Researcher: The target is 8-oxo-dGTP diphosphatase from Alteromonadales: MKRVHVAAGIIINPEHKILLSRRLSHQHQGGKWEFPGGKVEQGETVSEALTRELEEEVNLTIFDCSLFETISFDYPDKQVLLEFMLVTDFSGNANGNEGQEIRWVEVQALNQYEFPAANQPIVTALMQQFS

The starting nanobody, numbered sequentially, is: QVQLVESGGGVVQPGRSLRLSCAASGSTSSIKLMGWYRQAPGKQRELVASIRSRSGRTNYADSVKGRFTISRDNSKNTMYLQMNSLKPEDTAVYYCYADARDSGASGYLGWTDYWGQGTQVTVSS

Structure prediction before any mutation:
């Protein structure tokens, strides 16, 4: 079974808001909100992949990250490992470099946003830990 | 969905050049990365080169650095691999690859790997 690693960033600013990205309408589950990130490529660590993806997708430079939560999913032809990384030390002005909407959202408002169902445990954990 | 069609393979002598092409069609705006993989007989498929769609950042296997150049023509949705100074160890089937997040993908994250059919490159005297 092929294993796919994905790195996602839970980016928290000094005002305790979390950066969300909205999937483009033509993408899988378009219009839903998500944490920015992408696949870990050959030869990368999770941290390196997250750094690359956040610079490319949302125009942020991160200086550190730490593991928040790991979720695994099995599909018929592959296993997906999602590593959600907490990021509090970063620079830059967030921008949707792929044309996507981005938004800084208060932790207590996360339940007002529609996420893919598999992200729900992360949303719940964030609201419990940082409320 | 994304369809990938390779061309440009063939038989060449050592030291010569070939240029591979990969035409992408379908939901090409969902492609985040394109690349070339190769598979020699009895070996695993390996990354040769890749190019990121938005930044244009490239990555090369150590064995091809300085000899191969990946590029993309966005107006034609076509990726190229210029292969110079070919060696017998470059003999393989070369596959076009795309990493995409399109509305036709299934599964949790909607990531789909797309592969071409492959094109044979043979470097032989």
């Amino acid at each position: 079974m092929k294993r796919v690693h994905v790195a996602a960033g839970i980016i928290i600013n000094p005002e305790h808001k979390i950066l969300l990205s909205r999937r483009l309408s033509h993408q899988h589950q378009g219009g839903k909100w998500e944490f920015p990130g992408g696949k870990v490529e050959q030869g990368e660590t999770v941290s390196e992949a997250l750094t690359r993806e956040l610079e490319e997708e949302v125009n942020l430079t991160i200086f550190d990250c730490s593991l928040f939560e790991t979720i695994s999913f099995d599909y018929p032809d592959k296993q997906v490992l999602l590593e959600f990384m907490l990021v509090t030390d970063f620079s830059g002005n967030a921008n949707g470099n792929e044309g996507q909407e981005i938004r800084w959202v208060e932790v207590q408002a996360l339940n007002q946003y529609e996420f893919p169902a598999a992200n729900q445990p992360i949303v719940t954990a964030l609201m419990q830990q940082f409320s | 969905q994304v369809q990938l069609v390779e061309s440009g393979g063939g038989v060449v002598q050592p030291g010569r050049s070939l240029r591979l092409s990969c035409a992408a069609s379908g939901s090409t705006s969902s492609i985040k990365l394109m690349g070339w993989y190769r598979q020699a007989p009895g070996k695993q498929r390996e990354l040769v080169a890749s190019i990121r769609s938005r930044s244009g950042r490239t990555n090369y296997a150590d064995s091809v650095k300085g000899r191969f150049t990946i590029s993309r023509d966005n107006s034609k949705n076509t990726m190229y691999l210029q292969m110079n100074s070919l060696k017998p160890e470059d003999t393989a089937v070369y596959y076009c690859y795309a990493d995409a997040r399109d509305s036709g993908a299934s599964g949790y994250l909607g990531w789909t790997d797309y592969w071409g059919q492959g094109t044979q490159v043979t470097v032989s005297s």

Modeller: All structures and outcomes here are computed, and none is confirmed by experiment.

Researcher: What do R54F and L109F do to the binder in the first trial?

Modeller: The pair is predicted to be tolerated, and the parent stays. In CDR2, F54 trades a hydrogen bond to the target's N97 backbone for packing against its E98. In CDR3, F109 rests on the target's L82, as leucine did. The pose shifts without a clear net benefit.

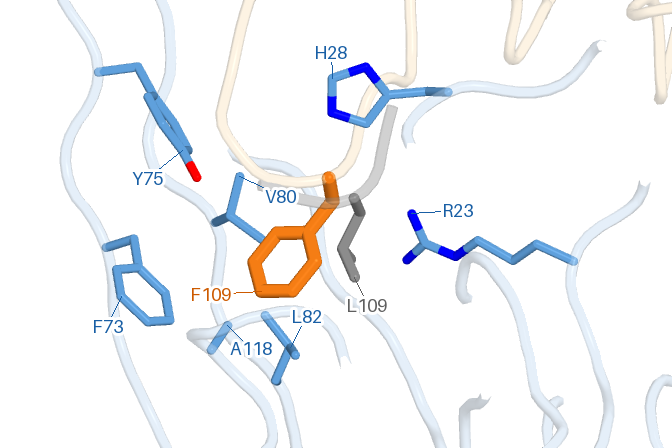
L109F near target residues Y75, V80 and L82, with the old side chain gray, the new one orange and the target's residues blue. Dashes in these pictures mark polar contacts in a single prediction; some don't hold up in repeat predictions, and the text doesn't count them.

Researcher: What about W111L in CDR3?

Modeller: It underperforms badly in silico. The tryptophan lies against the target's G38 and K39, and its backbone hydrogen-bonds to K78. With leucine, the model finds no reliable placement for the binder, perhaps because the smaller side chain cannot replace that broad ring surface.

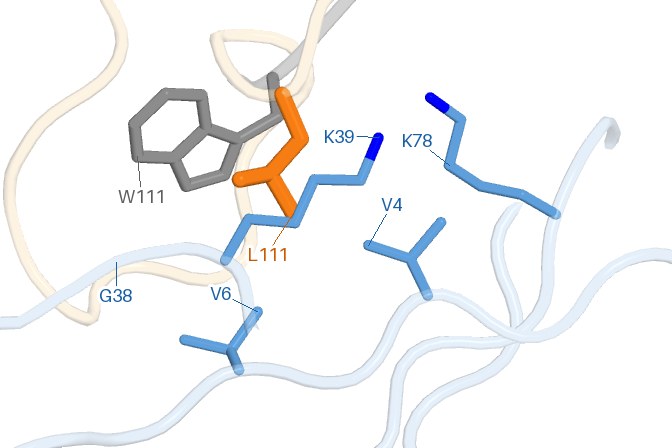
W111L near target residues G38, K39 and K78.

Researcher: And S30R together with G107A?

Modeller: That variant is less likely to bind, by the model, and its pose is uncertain. S30 in CDR1 has no consistent partner, while G107 in CDR3 makes a backbone hydrogen bond to the target's H28. Alanine might restrict the loop, but the two substitutions cannot be separated.

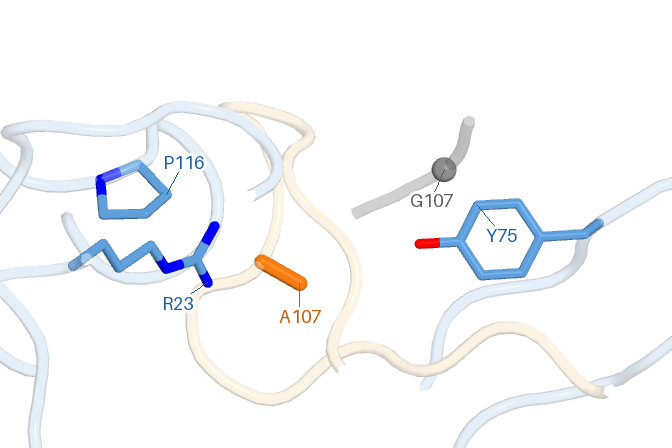
G107A overlaid on the parent's pose, near target residues R23, Y75 and P116.

Researcher: How does D113W in CDR3 fare?

Modeller: It is predicted to be very damaging. The aspartate forms salt bridges with the target's K2 and K39. Tryptophan removes the charge and adds bulk, and no dependable pose remains.

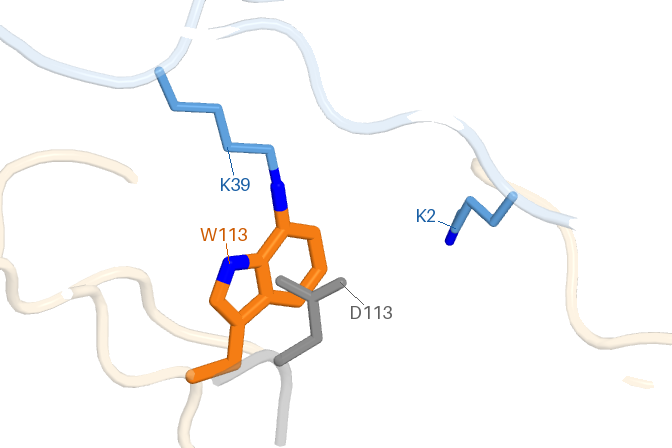
D113W beside target residues K2 and K39.

Researcher: Suppose W111D comes with D113R.

Modeller: They underperform by a wide margin in silico, leaving the complex unresolved. The ring that covered the target's G38 and K39 is gone, and a positive charge replaces the partner of its K2 and K39. Either could be responsible.

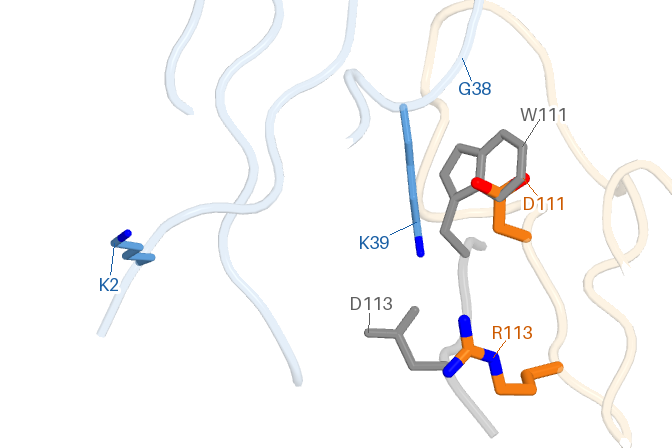
W111D and D113R near target residues K2, G38 and K39.

Researcher: What does D113N do alone?

Modeller: It makes binding less likely, by the model, and the binder has no settled position. Asparagine is about the size of aspartate but cannot form salt bridges with the target's lysines, which suggests that the charge matters in this parent.

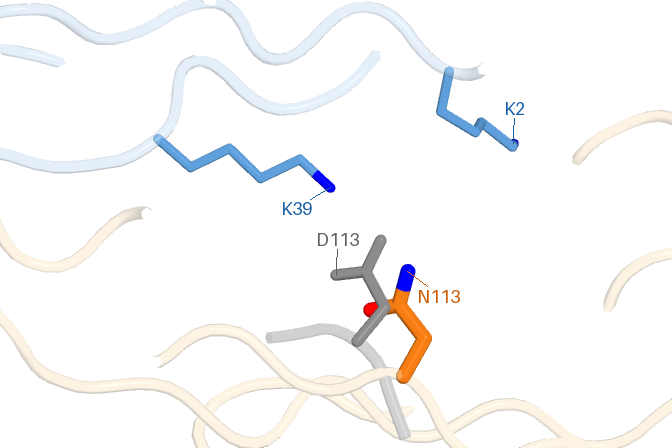
D113N beside target residues K2 and K39.

Researcher: And G107Y?

Modeller: This substitution is predicted to be damaging. The parent's backbone bond to the target's H28 gives way to an uncertain pose. Both variants replacing this glycine fall behind, so the loop may need its flexibility or small size.

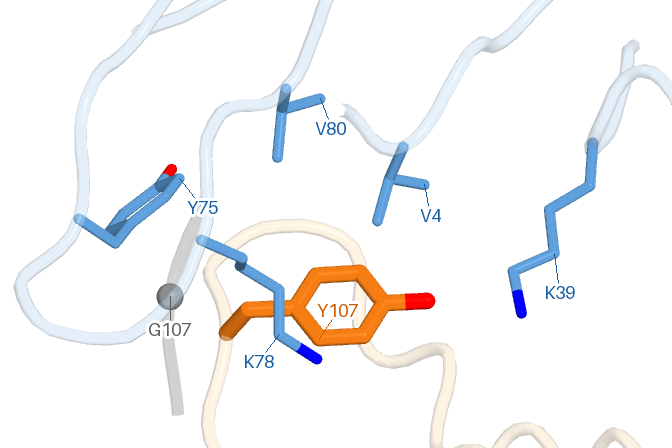
G107Y with target residues V4, K39, Y75, K78 and V80.

Researcher: What happens with D99E in CDR3?

Modeller: It strongly outperforms the parent in silico and takes its place. Like aspartate, glutamate packs against the target's K39 and forms a salt bridge with it, but the pose shifts. The binder's Y97 now hydrogen-bonds to K39, and its N59 to the target's Q42 backbone. Meanwhile, the binder's Y108 leaves the target's F73, and its R57 approaches the like-charged target R52. The extra methylene plausibly preserves the charge pair while letting the binder sit better.

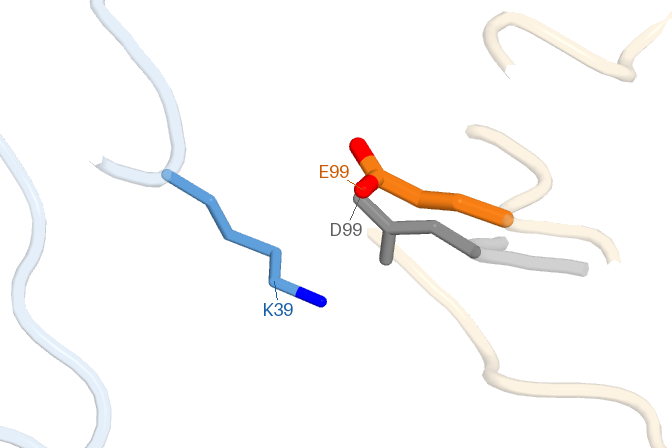
D99E beside the target's K39.

Researcher: On that parent, what does S103A in CDR3 do?

Modeller: It underperforms in silico. Serine rests against the target's S25, whereas alanine only grazes its L24. Losing the hydroxyl and that contact may loosen this stretch of loop.

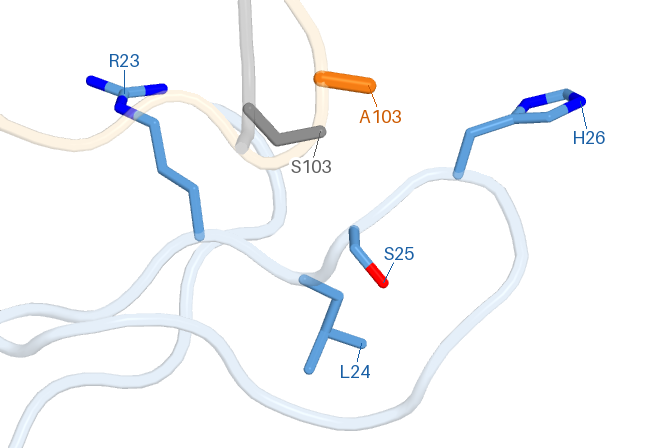
S103A near target residues R23, L24, S25 and H26.

Researcher: Next, K32Y with W111V?

Modeller: The variant is far less likely to bind, by the model, with no trustworthy pose. K32 in CDR1 forms salt bridges with the target's E53, E57 and E98, which tyrosine cannot do. W111 now packs against the target's V4, V6, K39 and K78, a large surface for valine to cover. Both losses could contribute.

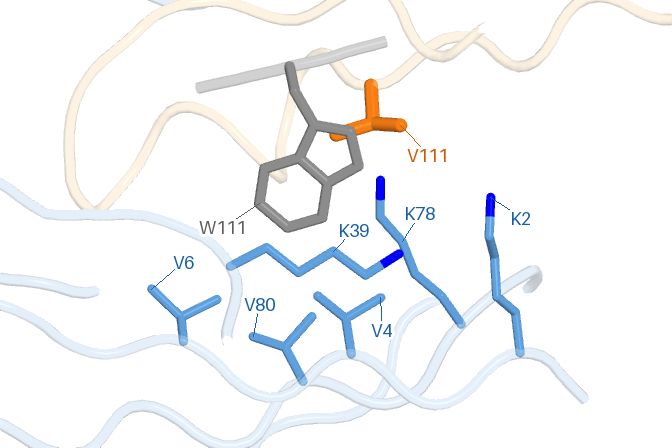
W111V near target residues V4, V6, K39 and K78.

Researcher: How about S50R and E99K?

Modeller: Together they are predicted to be severely damaging, and the binder's placement is unclear. S50 in CDR2 only brushes the target's E41, so arginine might crowd that spot. E99K swaps the salt bridge to the target's K39 for probable repulsion, though this trial does not isolate it.

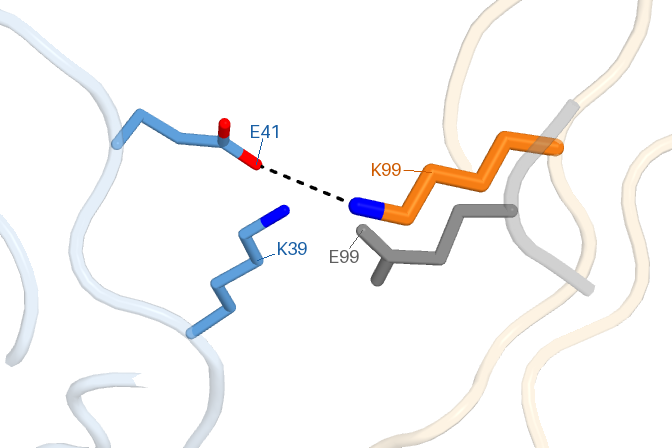
E99K near target residues K39 and E41.

Researcher: What if S103A is paired with G104L?

Modeller: The pair is predicted to be advantageous and becomes the parent. A103 moves from the target's S25 to light contact with its H26, Q27 and H28. G104 skimmed S25, while L104 has no stable partner. The binder also loses R101's packing on the target's R23 and D113's salt bridge to its K39. These contacts do not explain the gain. Since S103A alone underperforms, leucine seems to make the difference in this combination, perhaps by reshaping CDR3.

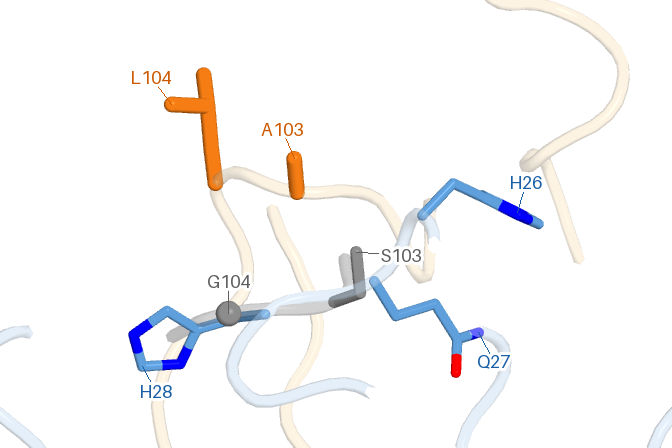
S103A and G104L near target residues H26, Q27 and H28, with the earlier binder overlaid on the variant's pose.

Researcher: And R54F with Y108T?

Modeller: They underperform the new parent in silico. F54 still touches the target's N97 but loses the hydrogen bond to its backbone. In CDR3, Y108 fills a pocket lined by the target's A8, E34, L82, F84, P116, A118 and N119, and hydrogen-bonds to the F35 backbone. Threonine keeps the backbone bond to the target's Y75, touches L82 and hydrogen-bonds to N119, but leaves much of the pocket empty. Elsewhere, the binder's R52 and L109 gain packing on the target's E56 and P36, while its L33 leaves E41. I suspect the missing ring, although neither substitution is isolated.

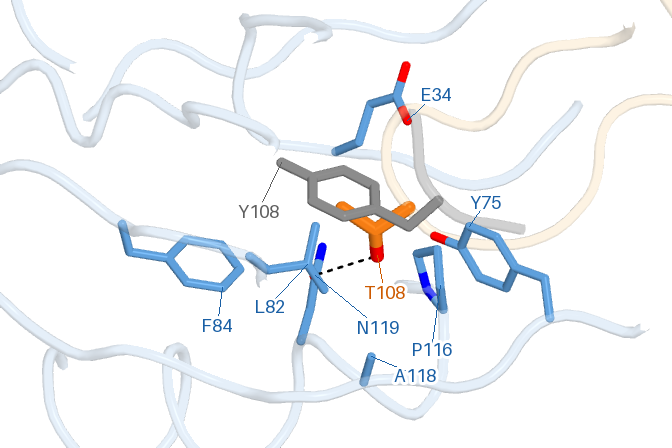
Y108T among target residues E34, Y75, L82, F84, P116 and N119.

Researcher: What does Y108K do by itself?

Modeller: Binding becomes much less likely, by the model. Lysine packs only against the target's Y75, giving up tyrosine's pocket contacts and hydrogen bonds. The pose shifts: the binder's L109 leaves the target's V6 and G37, its L33 leaves E41, and its K32 nears the like-charged R23. New packing by the binder's E99 and R101 does not compensate. This largely nonpolar pocket appears to suit an aromatic ring better than a flexible, charged chain.

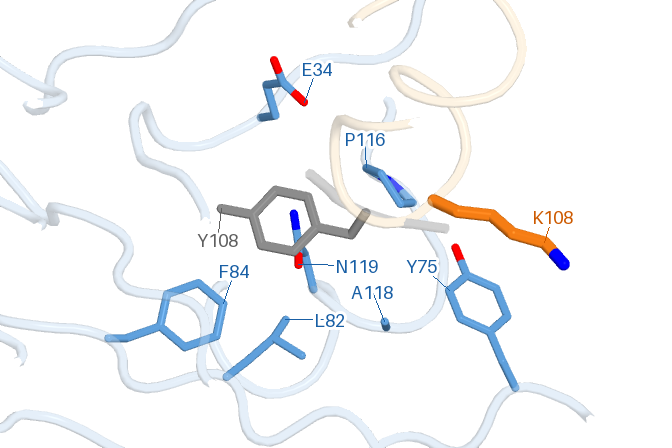
Y108K among target residues E34, Y75, L82, F84, P116 and N119.

Researcher: And W111F with D113N?

Modeller: The combination underperforms sharply in silico and yields no convincing pose. Phenylalanine offers a smaller ring to the target's V4, V6, K39 and K78. D113 now makes only glancing contact with K39 and K78, which points toward the tryptophan, but D113N alone hurt an earlier parent, so both remain suspects.

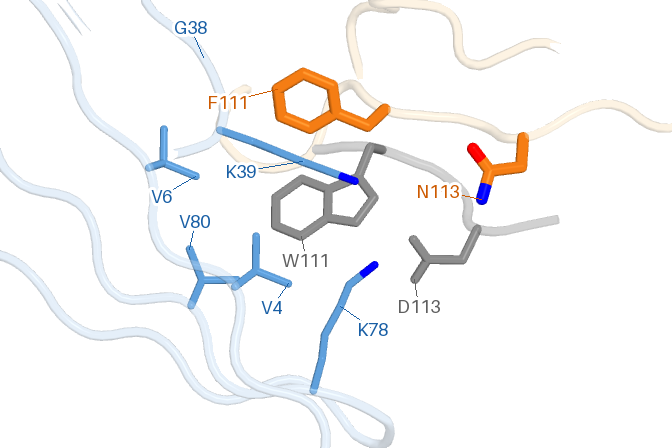
W111F and D113N near target residues V4, V6, K39 and K78.

Researcher: Which design comes out best overall?

Modeller: The one carrying D99E, S103A and G104L. It far outperforms the start in silico, with a moderately confident predicted interface. Its sequence is: QVQLVESGGGVVQPGRSLRLSCAASGSTSSIKLMGWYRQAPGKQRELVASIRSRSGRTNYADSVKGRFTISRDNSKNTMYLQMNSLKPEDTAVYYCYAEARDALASGYLGWTDYWGQGTQVTVSS

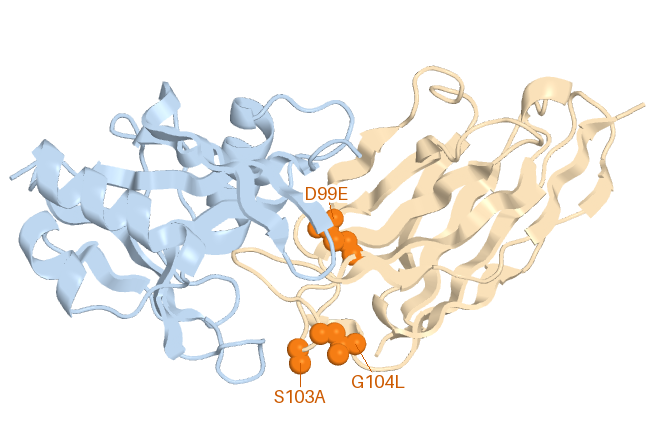
The final complex, with the target pale blue, the binder pale orange and side chains that differ from the start as orange spheres.

Researcher: What does this target want from a binder?

Modeller: The predictions favor large aromatics in CDR3: Y108 in the pocket around the target's L82, F84 and P116, and W111 across its V4, V6, K39 and K78. Between them, a hydrophobic residue at 109 covers the target's V6, A8 and G37. They also favor an acid facing the target's K39, with glutamate at 99 ahead of aspartate.

Positive binder residues meet the target's acidic patch: K32 pairs with E53, E57 and E98, R52 with E41, E53 and E56, R57 with E55, and R101 with E57. That support comes mainly from modelled contacts, since none is changed alone.

The predictions favor keeping the binder's G107 and D113, and taking A103 only alongside L104. They argue against shrinking either aromatic, putting lysine in the tyrosine's pocket, or facing the target's K39 with positive charge.